# Redesigning a minibinder against a lipocalin-like protein

The target was a lipocalin-like domain-containing protein. The site addressed here is made mostly of loops, with a few strand residues and a short stretch of helix.

Target sequence: MKFTGTVWFLVSLGWAGSAAAADPFYIGRWTFTAATVAPWADPHRKPDDAERARLMGKAVVFKAGEISGPRPFACTKPQYKVTDYGPDMIFQGAFDEMRRTDKKADPKALATSLGLSGARIRTLETGCEIDVHFVDDTTAEVGLNNYVYTLKKL

The starting design was a 94-residue minibinder: MKTITVEYNGREYVANKKPRLFPYIGGRITVKVDLTAVDDPDFPAPVHLSAFREDGELRYRHIGDPELFELVIDELLDEIDDIVEERFDEYDNN

Here is the predicted structure of the unmutated complex.
């Protein structure tokens, strides 16, 4: 009777709560570390150097109840969903839209050139004005104007 | 917002979120409409459309499935027009 009661009591009491599920992989602090002129860049518009300068080195912090960061990445009531997009659907369909004026455009090849390989690209839908496309659990990409920005998780 | 429902490929979908704009990409505004299958919440069918001006008039083009685009635009045109026009006015005046 001695060991059975003691073991049951300790397992049931306290430390089950300490095994709470880990945060989703995207929760945390992500820093803008790179900006590449996007494949969809309008050749009649200069890239926005002021935008790039404003964003580089800044952080986007994903929390369960908010996203903090520079505009347009802040969000007061995010509704997160992790899903898979094809190369034709990432960056709001920008690669697919390129085919209208550039018949050589290949969404799979363009995505691969940005490190987004395969038929299924892990994507965080935020419920706000941003989708995030993941190269891996610590490297992500977002499109804005004529740039693809790279985010690194610290 | 009033919930809308569309039927597509033998499945019923609901849109109960306001259409959302995405940041300006490549001279276009993208609108996203979130559809979720009524019988399977893990079976989404998001609809994207490209908004642009042509000859001073607001135009929309599907991204992806044209049939799903037409169902969504028929139900939500006035709401989409309002948010897109406001965003274009911000770009033109700023």
């Amino acid at each position: 009777m001695k060991f059975t009661g003691t073991v049951w009591f300790l397992v049931s009491l306290g430390w089950a709560g300490s095994a709470a599920a880990a945060d989703p992989f995207y929760i945390g602090r992500w820093t803008f570390t790179a900006a590449t002129v996007a494949p969809w860049a309008d050749p009649h518009r200069k890239p926005d150097d002021a935008e790039r300068a404003r964003l580089m080195g800044k952080a986007v912090v994903f929390k369960a109840g908010e996203i903090s960061g520079p505009r347009p990445f802040a969000c007061t009531k995010p509704q997160y969903k992790v899903t898979d997009y094809g190369p034709d659907m990432i960056f709001q369909g920008a690669f697919d839209e390129m085919r209208r004026t550039d018949k050589k455009a290949d969404p799979k090849a363009l995505a691969t050139s940005l490190g987004l390989s395969g038929a299924r690209i892990r994507t965080l839908e935020t419920g706000c004005e941003i989708d995030v496309h993941f190269v891996d659990d610590t490297t992500a990409e977002v499109g804005l104007n004529n740039y693809v920005y790279t985010l690194k998780k610290l | 917002m009033k919930t809308i429902t569309v039927e597509y490929n033998g499945r019923e979908y609901v849109a109960n979120k306001k259409p959302r704009l995405f940041p300006y990409i490549g001279g276009r505004i993208t609108v996203k409409v979130d559809l979720t299958a009524v019988d399977d919440p893990d079976f989404p069918a998001p609809v994207h459309l490209s908004a642009f001006r042509e000859d001073g008039e607001l135009r929309y083009r599907h991204i992806g499935d044209p049939e799903l685009f037409e169902l969504v635009i028929d139900e939500l045109l006035d709401e989409i027009d309002d948010i897109v026009e406001e965003r274009f006015d911000e770009y033109d005046n700023n």

All structures and effects on binding described here were predicted by computer, not measured. Each trial applied its changes to the best design so far, called the working design. Changes always refer to the binder.

## Trial 1: K32->R

The K32->R variant was predicted to be an improved binder. On strand 4, the lysine had hydrogen-bonded to target Y85 and formed salt bridges with target E125 and D131. Arginine kept only the E125 bridge. Elsewhere, binder G26 gained a backbone hydrogen bond with target N145, and binder D34 no longer sat near the like-charged E125, which may have outweighed the losses. R32 was carried forward.

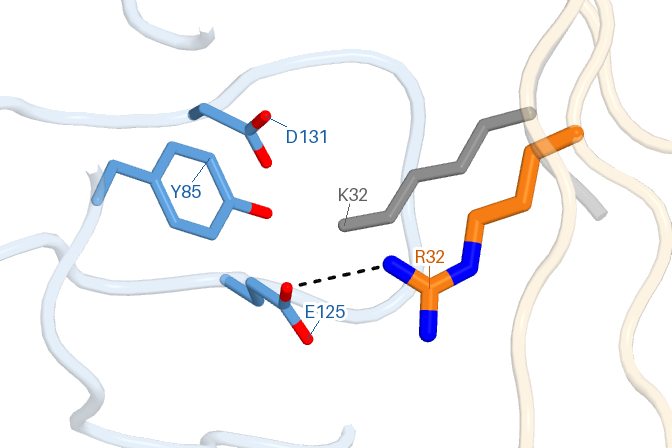
K32->R with target Y85, E125 and D131, showing the old side chain in gray, the new one in orange and target residues in blue. Each close-up shows one of several predicted models, with close polar atoms joined by dashes; the text goes by what most predictions agree on, which may be fewer bonds.

## Trial 2: T30->N

The computed consequence of T30->N was weakened binding. At this strand 4 position, both threonine and asparagine lay against target Q92 and hydrogen-bonded to its backbone, while binder R32 gained a salt bridge with target D131. These contacts do not explain the decline. The change was dropped.

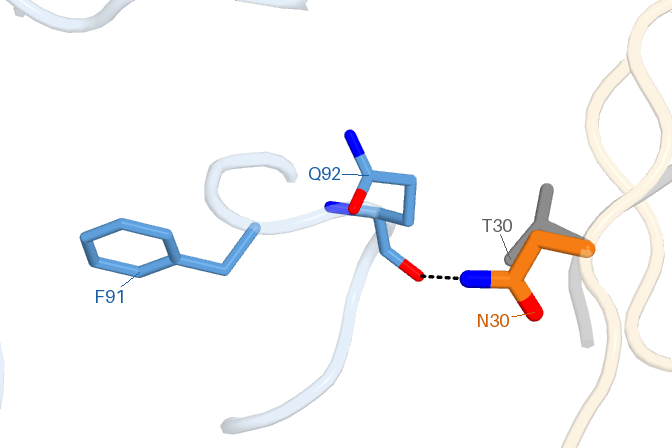
T30->N beside target F91 and Q92.

## Trial 3: P23->A/T30->N

P23->A/T30->N was expected to make binding tighter. The loop proline had rested against target P72, E129 and L144. Alanine touched target P72 and I130 and made a backbone-to-backbone hydrogen bond with E129, while position 30 kept its contacts with target Q92.

Since T30->N alone had hurt, the gain points to A23. Proline has no backbone NH to donate, so replacing it plausibly allowed the new bond. Both changes entered the working design.

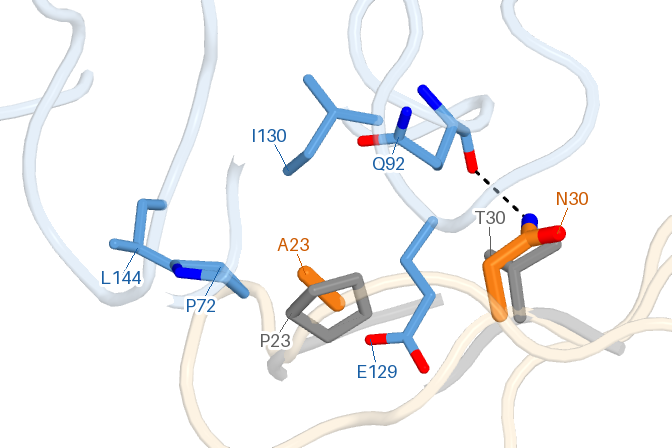
P23->A/T30->N with target P72, Q92, E129, I130 and L144.

## Trial 4: I25->V/H48->Y

I25->V/H48->Y fell far below the working design in predicted binding. Binder I25 had nestled against target W40 and G143, and binder H48, on strand 5, against target M89. The variant could not be placed reliably on the target, so neither the shorter valine nor the bulkier tyrosine can be singled out. Neither was kept.

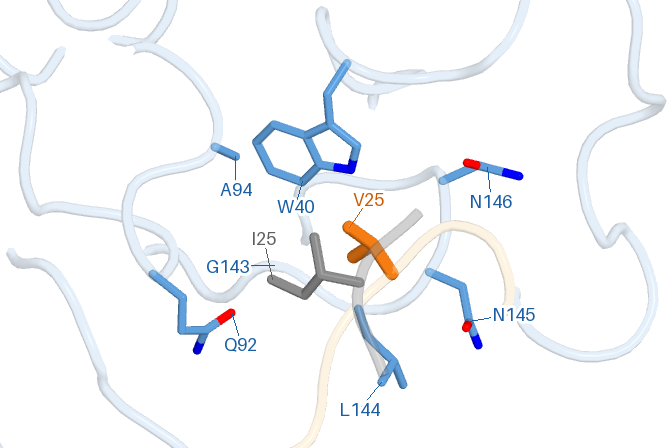
I25->V amid target residues including W40, G143 and N145.

## Trial 5: L21->P/H48->F

The modelled effect of L21->P/H48->F was strongly unfavorable. Position 21 only grazed target E129 before and after, while phenylalanine kept the contact with target M89 and added target Q92. Proline may have strained binder strand 3, since it suits strands poorly, but it was not tested alone. The pair was discarded.

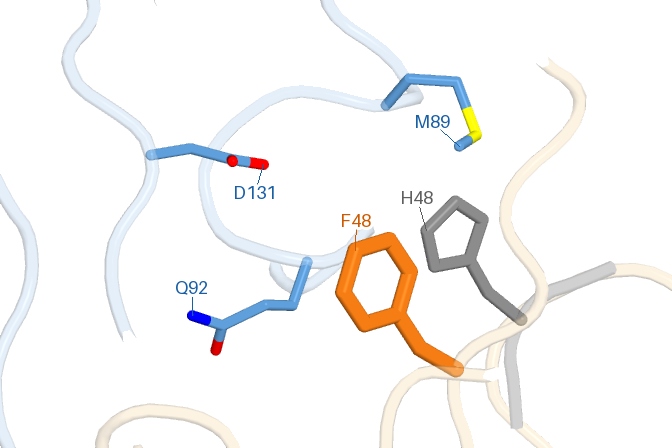
H48->F near target M89, Q92 and D131.

## Trial 6: F22->K

Predicted binding was impaired in the F22->K variant. The strand 3 phenylalanine had lain against target Q92 and E129. Lysine kept the Q92 contact, hydrogen-bonded to the backbone of target C128 and formed a salt bridge with target D131. However, binder A23, N30 and H48 all lost interactions, suggesting that the ring helped seat the surrounding surface. F22 stayed.

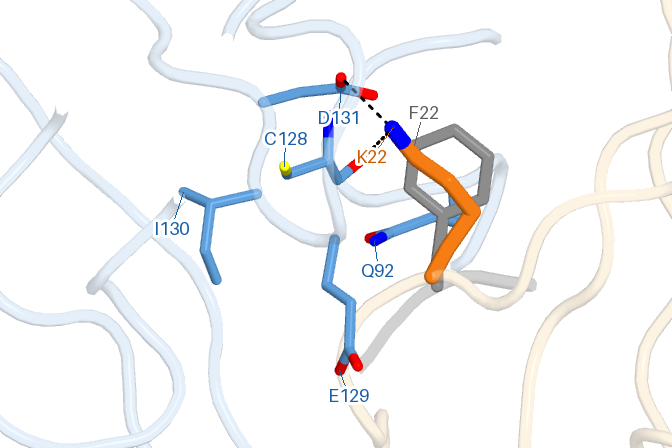
F22->K with target Q92, C128, E129 and D131.

## Trial 7: R59->K

In the prediction, R59->K behaved much like the working design. Neither side chain at this strand 6 position made steady contact with the target, which probably explains why a swap that kept the charge mattered little. It was not adopted.

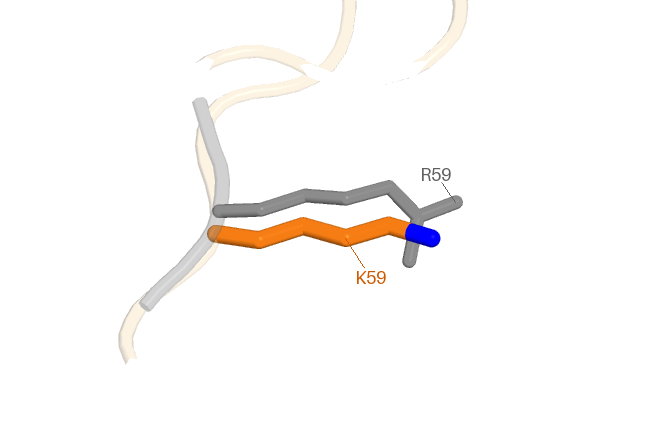
R59->K, with no target residue close enough to draw.

## Trial 8: A23->N/G26->T

A23->N/G26->T led to greatly weakened computed binding. These small loop residues had made backbone hydrogen bonds with target E129 and N145, respectively. Larger side chains may have crowded or reshaped the loop, but no dependable complex emerged to show this or to separate the two changes. Both were dropped.

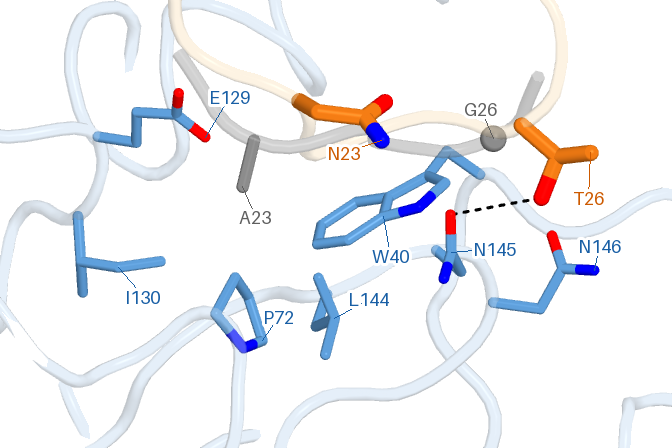
A23->N/G26->T among target residues including P72, E129 and N145.

## Trial 9: T5->I

T5->I was expected to leave binding about as tight as before. This strand 1 position had no lasting contact with the target, whether polar or hydrophobic. The working design kept T5.

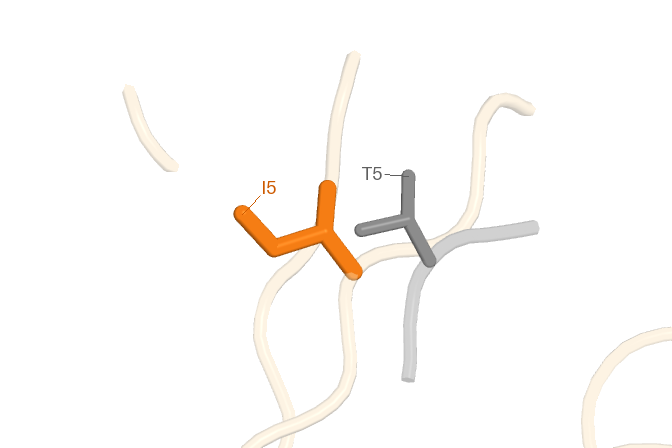
T5->I, with no target residue near enough to show.

## Trial 10: F22->K/S50->V

F22->K/S50->V was predicted to underperform the working design. Lysine again reached target C128 and D131, this time staying against both Q92 and E129. Valine, lacking a hydroxyl, lost the hydrogen bond from binder S50 to target E97. Since F22->K had already hurt on its own, valine's share is unclear. Neither change was retained.

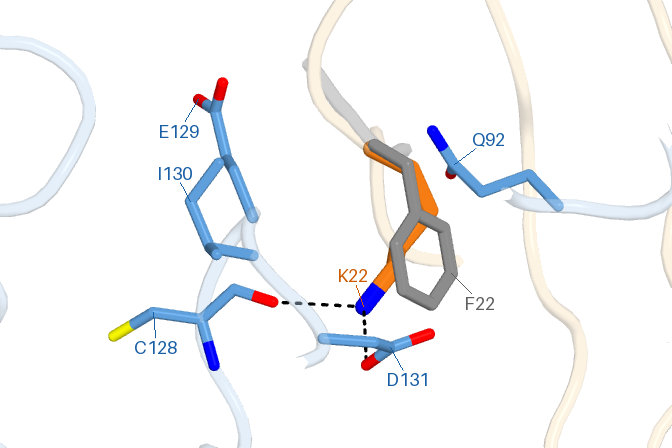
F22->K beside target Q92, C128, E129 and D131.

## Trial 11: R28->K

The modelled effect of R28->K was roughly neutral. The loop lysine still leaned on target E97 but lost arginine's salt bridge to it. That bridge may have been dispensable, or offset by new contacts from binder F22 to target I130 and binder H62 to target R100. R28 remained.

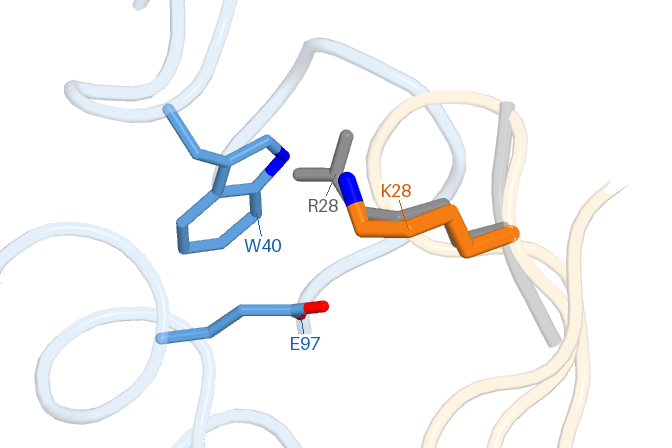
R28->K near target W40 and E97.

## Trial 12: N30->T/I63->M

Predicted binding was essentially unchanged by N30->T/I63->M. Threonine stayed against target Q92 without the hydrogen bond to its backbone. In a binder loop, I63 had touched target M89, whereas methionine only brushed target Q92 and G93. Either the lost contacts mattered little or the changes offset each other. The pair was not adopted.

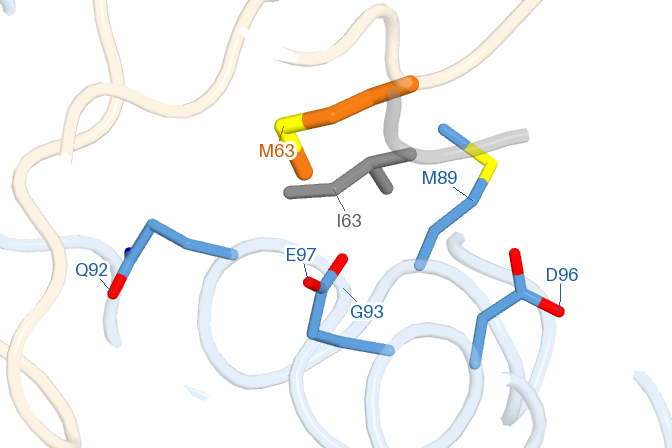
I63->M with target M89, Q92, G93, D96 and E97.

## Trial 13: F22->K/N30->T

The F22->K/N30->T variant was modelled as a compromised binder. Lysine traded the ring's contact with target E129 for polar bonds to target C128 and D131, and threonine lost the hydrogen bond to the backbone of target Q92. Restoring T30 therefore did not rescue K22, and the working design stood.

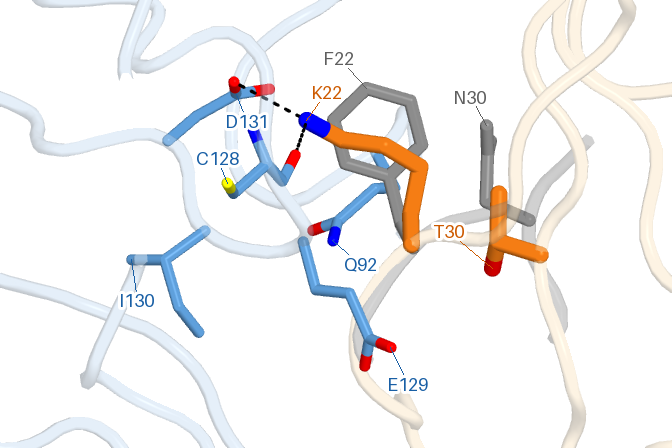
F22->K/N30->T with target Q92, C128, E129 and D131.

## Trial 14: F22->L

The predicted consequence of F22->L was much weaker binding, and the change was rejected. No trustworthy bound arrangement was found. Leucine is hydrophobic too, so the surface at target Q92 and E129 seems to favor the size and flat shape of phenylalanine over greasiness alone.

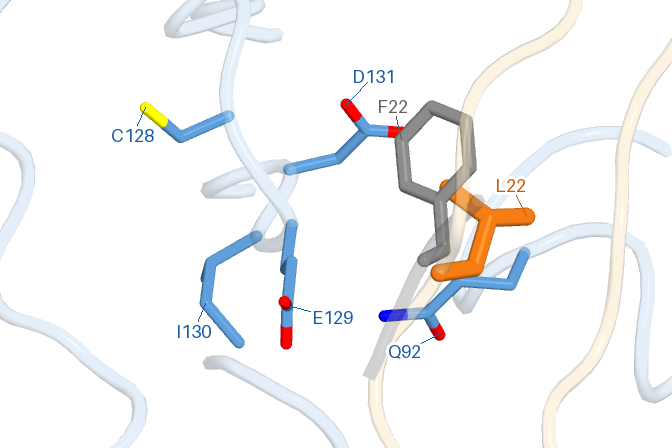
F22->L among target Q92, C128, E129, I130 and D131.

## Trial 15: S50->A

S50->A was expected to make binding far looser. Removing this strand 5 hydroxyl erased its hydrogen bond to target E97, and binder H62 lost its bond to target R100. Serine may have helped hold the binder against the target's helix. That is an incomplete explanation, because valine also lost the E97 bond, in a pair that suffered less. S50 was kept.

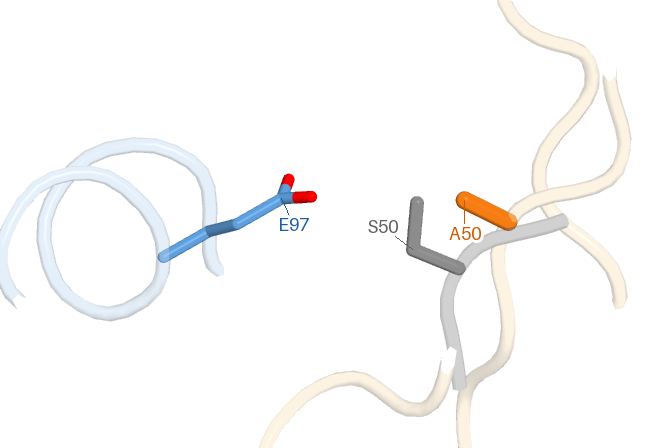
S50->A beside target E97.

## Trial 16: Y24->K

Y24->K far outperformed the working design in predicted binding. Tyrosine had engaged target N145 through a backbone-to-backbone hydrogen bond. Lysine preserved it and added a side-chain bond to the same residue.

Binder I25, R28 and N30 also gained interactions with target Q92, although binder R32, H48 and H62 lost theirs with target E125, M89 and R100, respectively. The flexible lysine may have let the loop settle more snugly against N145 and Q92. K24 was carried forward.

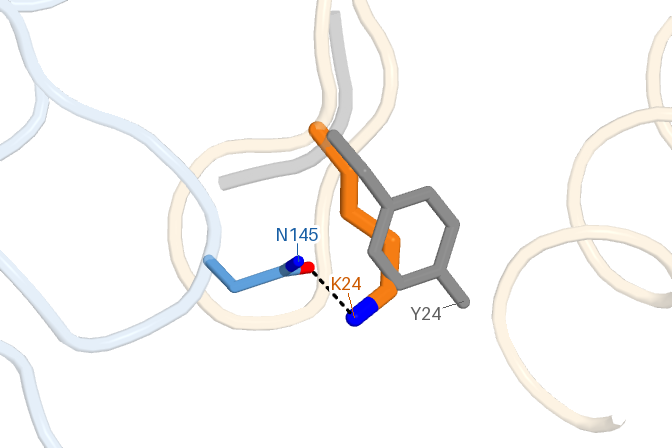
Y24->K beside target N145.

## Trial 17: F22->I/K24->R

The computed effect of F22->I/K24->R was strongly unfavorable. Arginine reproduced lysine's bonds to target N145, while isoleucine kept the contact with target Q92 but lost E129. The earlier F22 replacements make isoleucine the likelier cause, though neither change was tested alone. Both were discarded.

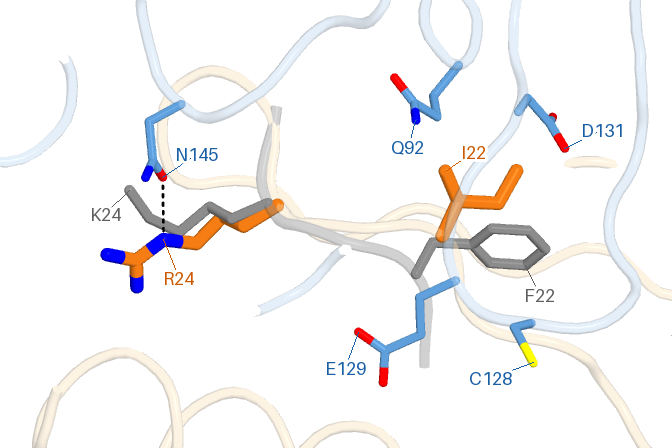
F22->I/K24->R with target Q92, C128, E129, D131 and N145.

## The final design

The best design came from trial 16 and carried P23->A/Y24->K/T30->N/K32->R. It was predicted to bind far better than the start, with a confidently modelled interface.

Final sequence: MKTITVEYNGREYVANKKPRLFAKIGGRINVRVDLTAVDDPDFPAPVHLSAFREDGELRYRHIGDPELFELVIDELLDEIDDIVEERFDEYDNN

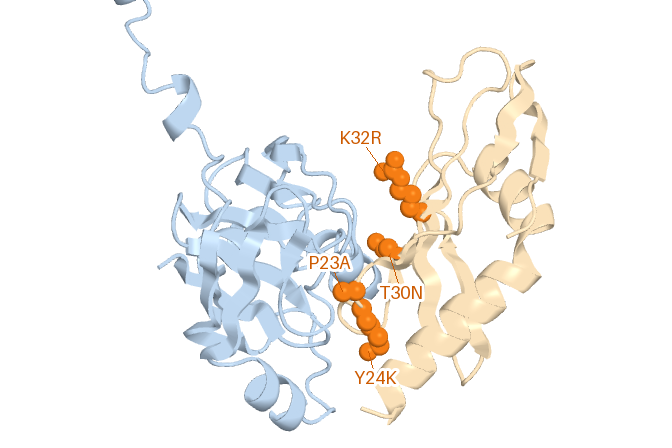
The final complex, with the target in pale blue, the binder in pale orange and side chains that differ from the start as orange spheres.

## What this target wants from a binder

The predictions favor a binder loop that pairs its backbone with target E129 and N145. That meant alanine rather than proline at binder position 23, lysine at 24 for a side-chain bond to N145, and glycine at 26. Around those bonds, phenylalanine at 22 covered target Q92 and E129, and isoleucine at 25 met target W40, Q92 and G143.

Polar side chains supported this core. Binder R20 bonded to the backbone of target G127 and C128, and binder R28 and N30 to target Q92. Binder R61 and R87 formed salt bridges with target E97 and E129, respectively. R20, R61 and R87 were never varied, so their importance is inferred. The predictions also preferred arginine at binder position 32 and serine at 50, although neither held a steady contact in the final complex.

They argue against replacing binder F22, even with a residue that adds a salt bridge, and against stripping the hydroxyl from S50. More tentatively, since the changes came in pairs, they disfavor proline at 21, larger residues at 23 and 26, a smaller one at 25 and bulkier rings at 48.